# Mutating a helical minibinder against a HIT domain protein

The starting design was a 79-residue helical minibinder, seated across helices and loops of a eukaryotic HIT domain-containing protein.

Starting binder: QRRRRRRRIRRYKELLREFAREQGIDLDPEEIAELAVALDAGNMQAMFRMIEAIAERNSSITELEIYEGLMRIARRVRQ

Target: MSDEVAAAKEAAQAYKSSDGDGAGPATVFDKILSGEWSSNKVHEDDLALAFRDISPQAPVHVIVIPKHRDGLTKLSNAREDQKDILGHLMYVAQMVGKKECPEGFRIVINDGEHGAQSVYHLHIHVLGGRQMGWPPG

Here is the predicted structure of the unmutated complex.
Amino acid sequence: MSDEVAAAKEAAQAYKSSDGDGAGPATVFDKILSGEWSSNKVHEDDLALAFRDISPQAPVHVIVIPKHRDGLTKLSNAREDQKDILGHLMYVAQMVGKKECPEGFRIVINDGEHGAQSVYHLHIHVLGGRQMGWPPG
Amino acid sequence: QRRRRRRRIRRYKELLREFAREQGIDLDPEEIAELAVALDAGNMQAMFRMIEAIAERNSSITELEIYEGLMRIARRVRQ
């Protein structure tokens, strides 16, 4: 079992024990958002924070998150009334991708265990600065 | 690939041992290996959980101090 698969399985178990759709368990992103832990910020507005991944999987690897989780522990928990925040997150992701990866980039959202999600706070990966491979997984 | 990953993991372990000695904290070999794997994979949640456990066991260092040390190590390995 790969390290990523094991991490996703462990995270899914912790998430399931938290009743699934409320605030969710505390995550590392709570520390970053509060400012208690430093991060290499790329963009910040009232709704979103974008910061560099600590172990980048590409020359450009930025994480985009909503500042307020609002039940968005994973993408599939989105409510219909959250289209505006989802649109905003996508807009921020493309701004970062366009600015830092002018030759192209990939956006990834992992959802749930089989999607290899390891932090249950909605986040978008922006990957670029090299040729991306196909298929993705 | 695997050879490069093995070298990075070894480098993480060396720096983690150095960090533990400098800070006077208790990190056993299994914790060092697990942290090295988490840092190399970018598994931030595993890192977060391990920081909490280490700080709980070592009253001489805070979660923040451990986090900042790990970030310095990650920067050194990445160059």

Binder helices 3 and 4 laid hydrophobic side chains against target V28, W37 and I54, while helix 2 made backbone hydrogen bonds to target S55. Binder R5, R49 and E63 formed salt bridges with target D3, E10 and K31, respectively.

All structures and outcomes here came from predicting complexes and assessing their interfaces, with nothing measured. Each trial mutated the best design so far, called the reference, and was compared with it.

## Trial 1: R5N and Y67M

In helix 1, R5 paired with target D3. In helix 4, Y67 rested against target W37 and S38 and hydrogen-bonded to the latter's backbone. The variant came out behind in the prediction. It had no reliable pose, so losing either the charge or the aromatic ring remained only a possible cause.

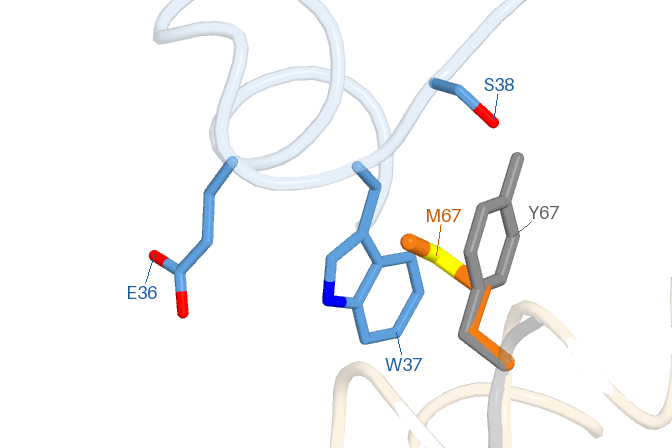
Y67M overlaid on the earlier pose near target E36, W37 and S38, with the old side chain gray, the new one orange and target residues blue. Here and below, any dashes link polar atoms that lie close in one sampled model; a bond that most other predictions lack is treated as absent in the text.

## Trial 2: A41K and Q45V

A41 in helix 2 grazed target S55 and Q57, while Q45 in helix 3 touched target T27 and hydrogen-bonded to the V28 backbone. The prediction put this pair far behind, with no dependable placement. Valine's side chain cannot hydrogen-bond, which may have mattered, but the lysine could also have contributed.

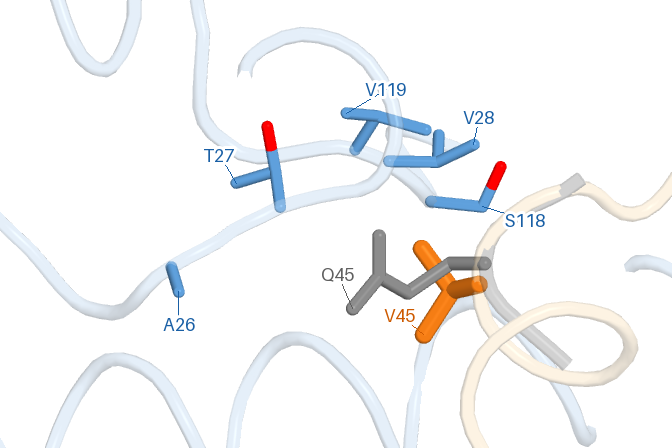
Q45V overlaid on the earlier pose near target A26, T27 and V28.

## Trial 3: A41R, R49N and M71L

Besides the lightly engaged A41, this changed R49 in helix 3, paired with target E10, and M71 in helix 4, against target I54. The result was about level, and the reference stayed. R41 gained a salt bridge to target E4 and a backbone hydrogen bond to target Q57, N49 lost contact, and L71 kept the packing. One salt bridge may have offset the other.

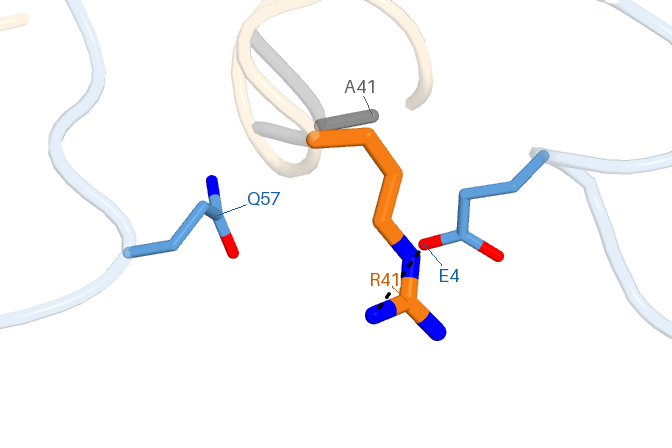
A41R with target E4 and Q57.

## Trial 4: G42Y and R49I

Binder loop residue G42 brushed target D53 and S55, and R49 held its salt bridge to target E10. The variant came out roughly even and was not kept. Y42 hydrogen-bonded to target E10 and Q13 and lay against A14, while I49 found no steady partner. The binder sat differently, which made the individual effects hard to read.

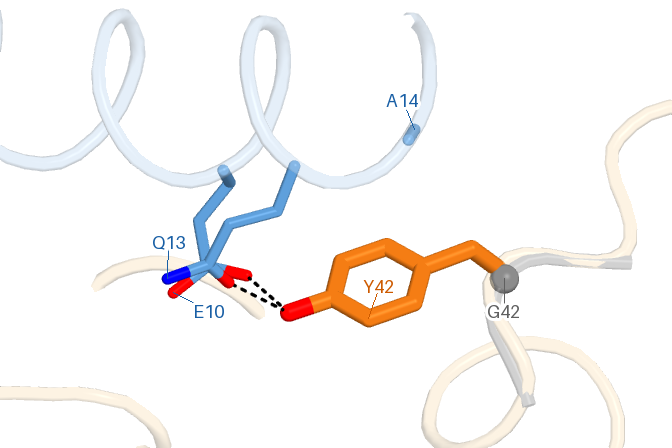
G42Y with target E10, Q13 and A14, the old binder overlaid on the new pose.

## Trial 5: D40N and R78Y

D40 in helix 2 made a backbone hydrogen bond to target S55, and R78 in helix 4 skimmed target I54, S55 and P56. The prediction was essentially a tie, leaving the reference in place. N40 hydrogen-bonded to target D3 and Y78 leaned on target P56. Other contacts appeared nearby too, without a net predicted benefit.

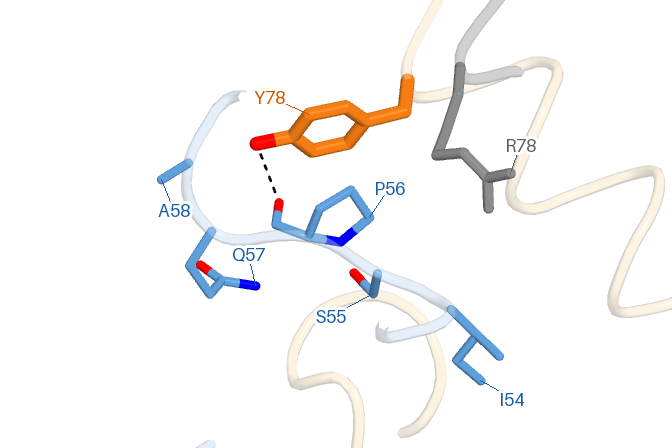
R78Y beside the target stretch from I54 to A58.

## Trial 6: Q45D, F48V and M71R

F48 in helix 3 nestled among target T27, V28, K31 and W37. Q45 hydrogen-bonded to the target V28 backbone, and M71 covered target I54. These mutations came out behind, with no trustworthy pose. Shrinking the aromatic residue and putting charges beside a hydrophobic patch were both plausible costs.

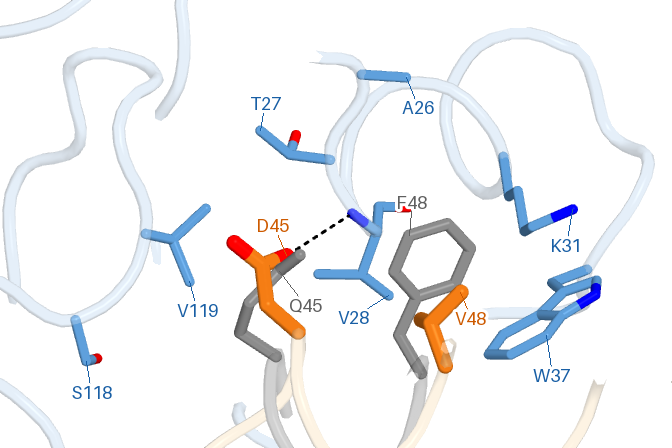
F48V and Q45D with target residues including T27, V28, K31 and W37.

## Trial 7: A41V, E52L and M71L

A41 had only glancing contact with target S55 and Q57, E52 in helix 3 had no steady partner, and M71 touched target I54. The combination came out ahead in the prediction and became the reference.

V41 packed against target E4, L71 stayed on target I54, and L52 remained unengaged. Binder Q45 gained a hydrogen bond to the target A26 backbone, while D40 lost its bond to target S55. Valine's added packing may have helped, though no variant isolated it.

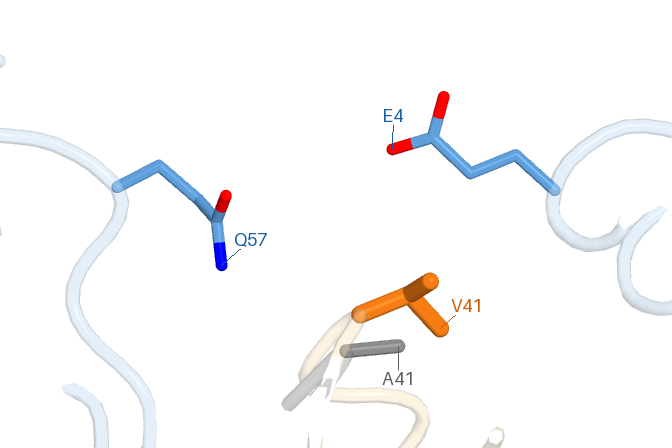
A41V with target E4 and Q57.

## Trial 8: D40T and L64S

D40 now only brushed target S55 and Q57, and L64 in helix 4 lay against target W37. This pair finished ahead and was carried forward. T40 grazed target Q57, S64 hydrogen-bonded to the target E36 backbone, and binder M44 left target I54. A small hydroxyl may have suited this edge of the target loop, but the threonine's share was unknown.

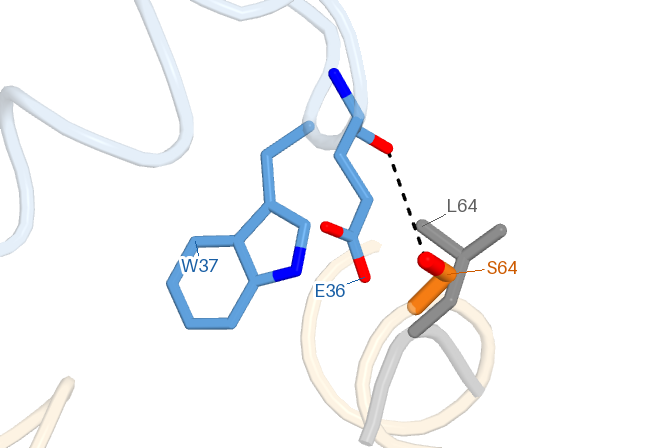
L64S with target E36 and W37.

## Trial 9: F48L and R49F

F48 contacted target A26, T27, V28, K31 and W37, and R49 paired with target E10. In the prediction, the variant fell far behind. L48 kept those partners except A26, and F49 settled against target A11 and A12. Binder R5, V37 and V41 lost contacts at target D3 or E4. Since trials 3 and 4 had tolerated losing R49, the smaller residue at 48 or the new ring at 49 seemed likelier causes than the missing charge.

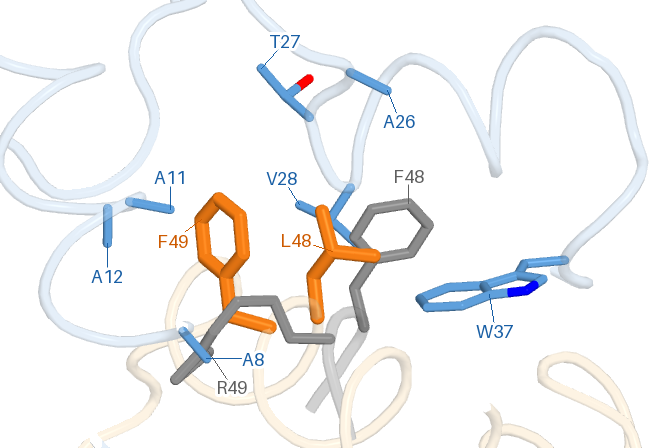
F48L and R49F with target residues including A11, A12, V28 and W37.

## Trial 10: R5V, E63V and S64I

R5 paired with target D3 and E4. In helix 4, E63 paired with target K31 despite sitting near the like-charged target E36, whose backbone bonded to S64. The trio came out far behind and could not be placed reliably. Stripping out these polar interactions together probably outweighed any relief from charge repulsion.

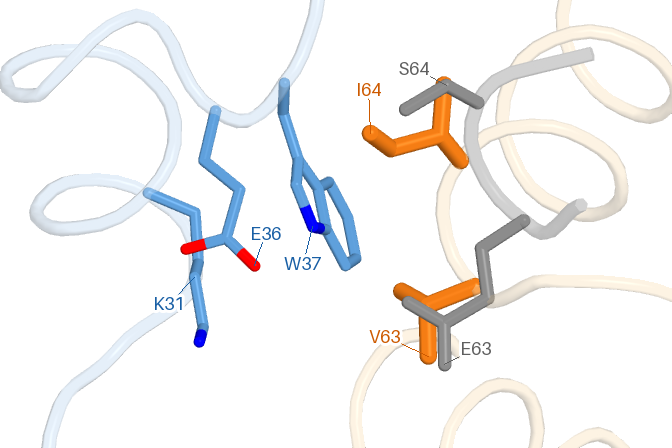
E63V and S64I with target K31, E36 and W37.

## Trial 11: N43G and Q45S

Binder loop residue N43 skimmed target A7 and S118. Q45 touched target T27 and hydrogen-bonded to the A26 and V28 backbones. The prediction placed the variant far behind. G43 made no steady contact, and S45 bonded to the target S118 backbone instead. Serine may have been too short for glutamine's old partners, and glycine may have loosened the loop.

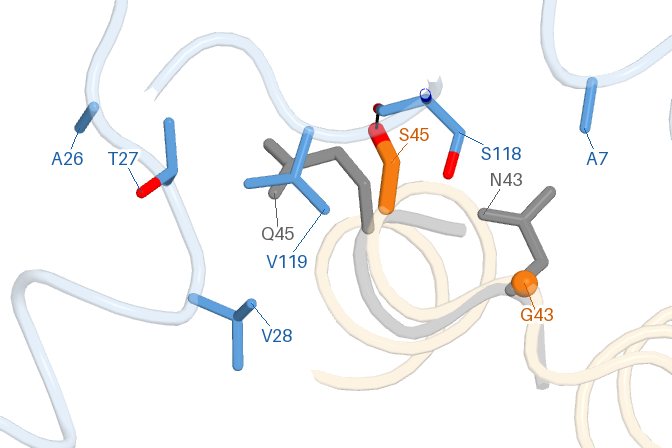
Q45S and N43G with target residues including A7, A26, V28 and S118.

## Trial 12: M44K and A74S

M44 in helix 3 rested on target V28, and A74 in helix 4 just reached target I54. The variant came out ahead and took over as the reference.

K44 packed against target V28, F29 and V119 and formed a salt bridge with D53. Lysine's hydrocarbon stem and charged tip plausibly suited this mixed surface. S74 touched target I54 and hydrogen-bonded to its backbone, so either mutation could have helped. Binder E63 gained target W37, Y67 traded target S38 for I54, and S64 lost its hydrogen bond.

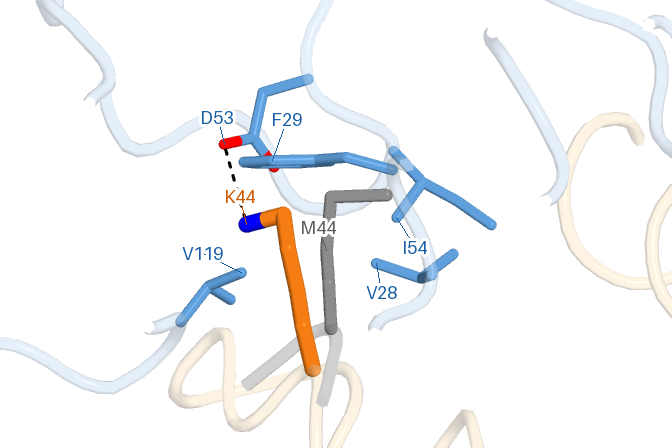
M44K with target V28, F29, D53, I54 and V119.

## Trial 13: R5W and F48H

R5 paired with target E4, and F48 still occupied the patch around target V28 and W37. This pair landed far behind in the prediction. W5 merely grazed target K9, H48 missed target A26 and K31, and binder R49 lost its salt bridge. Both the missing charge and the smaller, more polar ring could have hurt.

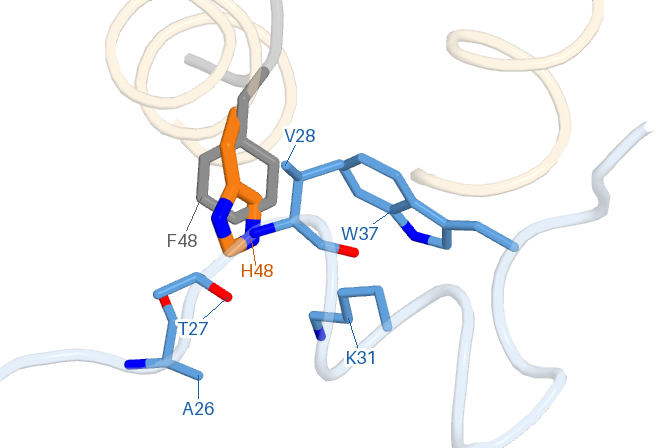
F48H with target A26, T27, V28, K31 and W37.

## Trial 14: G42A and S74P

G42 lightly touched target S55, Q57 and S118, and S74 hydrogen-bonded to the target I54 backbone. The variant came out far behind. A42 kept the same faint contacts, while P74 lost the bond and lay against target P56. Proline may also have distorted helix 4, and alanine could have strained a turn suited to glycine.

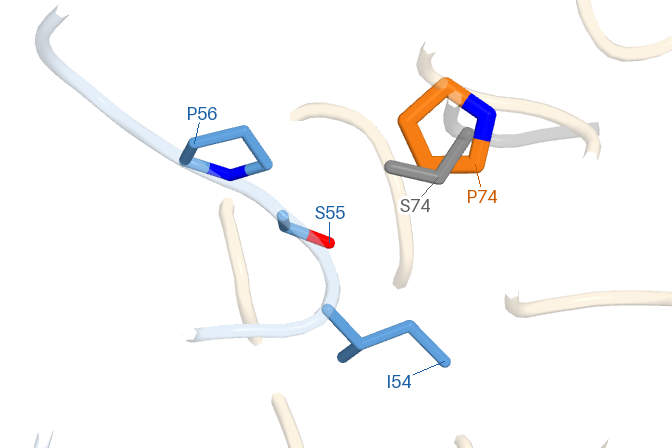
S74P with target I54, S55 and P56.

## Trial 15: A38N and Y67M

A38 in helix 2 brushed target S55, while Y67 spanned target W37 and I54. The prediction left this variant far behind. Neither new residue held steady contact, the pose shifted, and binder K44 and M47 lost their packing against target V28 and I54, respectively. Together with trial 1, this suggested that tyrosine helped seat the binder, although Y67M was never tested alone.

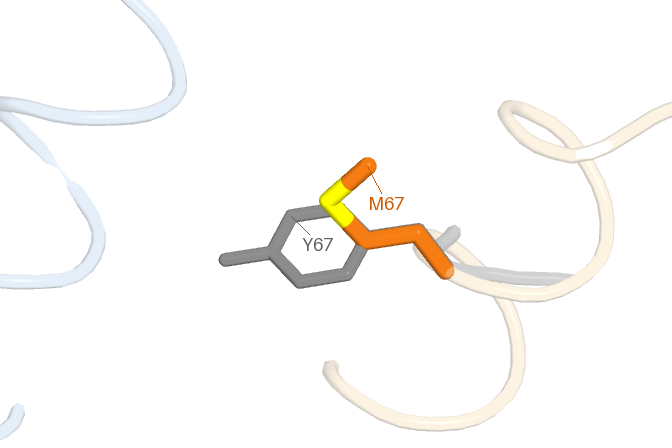
Y67M with the old binder overlaid on the new pose and no target residue near enough to draw.

## Trial 16: T40E and E68D

T40 grazed target Q57, and E68 in helix 4 hydrogen-bonded to target S38. The pair came out ahead in the prediction and became the reference. E40 made a backbone hydrogen bond to target Q57, and D68 kept the bond to target S38. Binder Q45, Y67 and L71 gained packing against target A11, V28 and S38, respectively. The shorter aspartate may have let helix 4 settle closer, though its effect could not be separated from T40E.

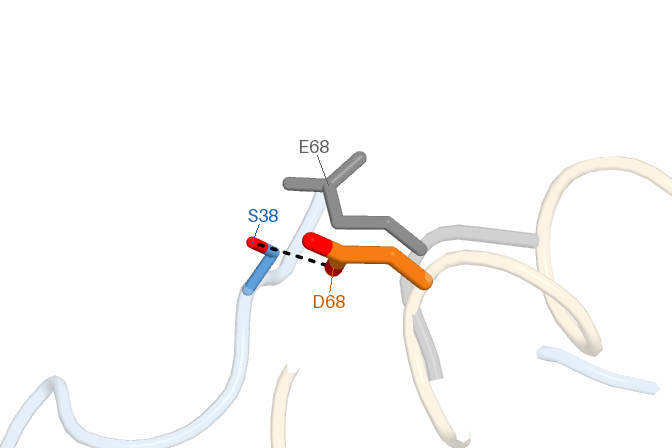
E68D with target S38.

## Trial 17: F48I and S74G

F48 contacted target A26, T27, V28, K31 and W37, and S74 packed against and hydrogen-bonded to target I54. The variant finished far behind. I48 no longer reached target A26 or K31, and G74 only skimmed target I54. Reduced coverage, the missing bond and glycine's flexibility in a helix were all plausible costs.

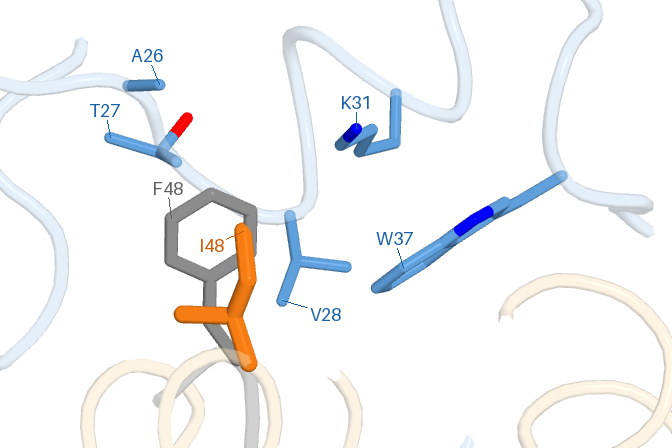
F48I with target A26, T27, V28, K31 and W37.

## The final design

The best design came from trial 16 and carried D40E, A41V, M44K, E52L, L64S, E68D, M71L and A74S relative to the start. It came out far ahead of the starting binder, with a confidently predicted interface.

Final binder: QRRRRRRRIRRYKELLREFAREQGIDLDPEEIAELAVALEVGNKQAMFRMILAIAERNSSITESEIYDGLLRISRRVRQ

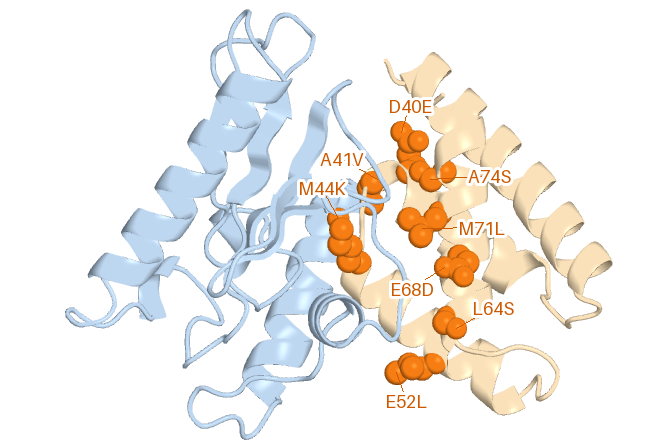
The final complex, with the target pale blue, the binder pale orange and side chains that differ from the start as orange spheres.

## What this target wants from a binder

The predictions favored a hydrophobic center over target V28, W37 and I54, with aromatic rings at binder F48 and Y67 supported by M47, I51 and L71. Every variant that replaced either ring came out behind, though always alongside other mutations.

Around that center, they favored complementary charges: binder R5, K44 and R49 facing target E4, D53 and E10, and binder E63 facing target K31. Position 44 suited a long side chain that could both pack and pair, while R49 appeared replaceable in some combinations. The favored designs also had valine at 41 against target E4, and short polar residues at 68 and 74 bonding to target S38 and the I54 backbone.

The predictions argued against combinations that shrank binder F48 or Q45, removed the ring at 67, neutralized R5, or put proline or glycine at 74. Extra peripheral contacts alone did not ensure a predicted gain, and the designs that came out ahead all kept the aromatic center while adjusting its surroundings.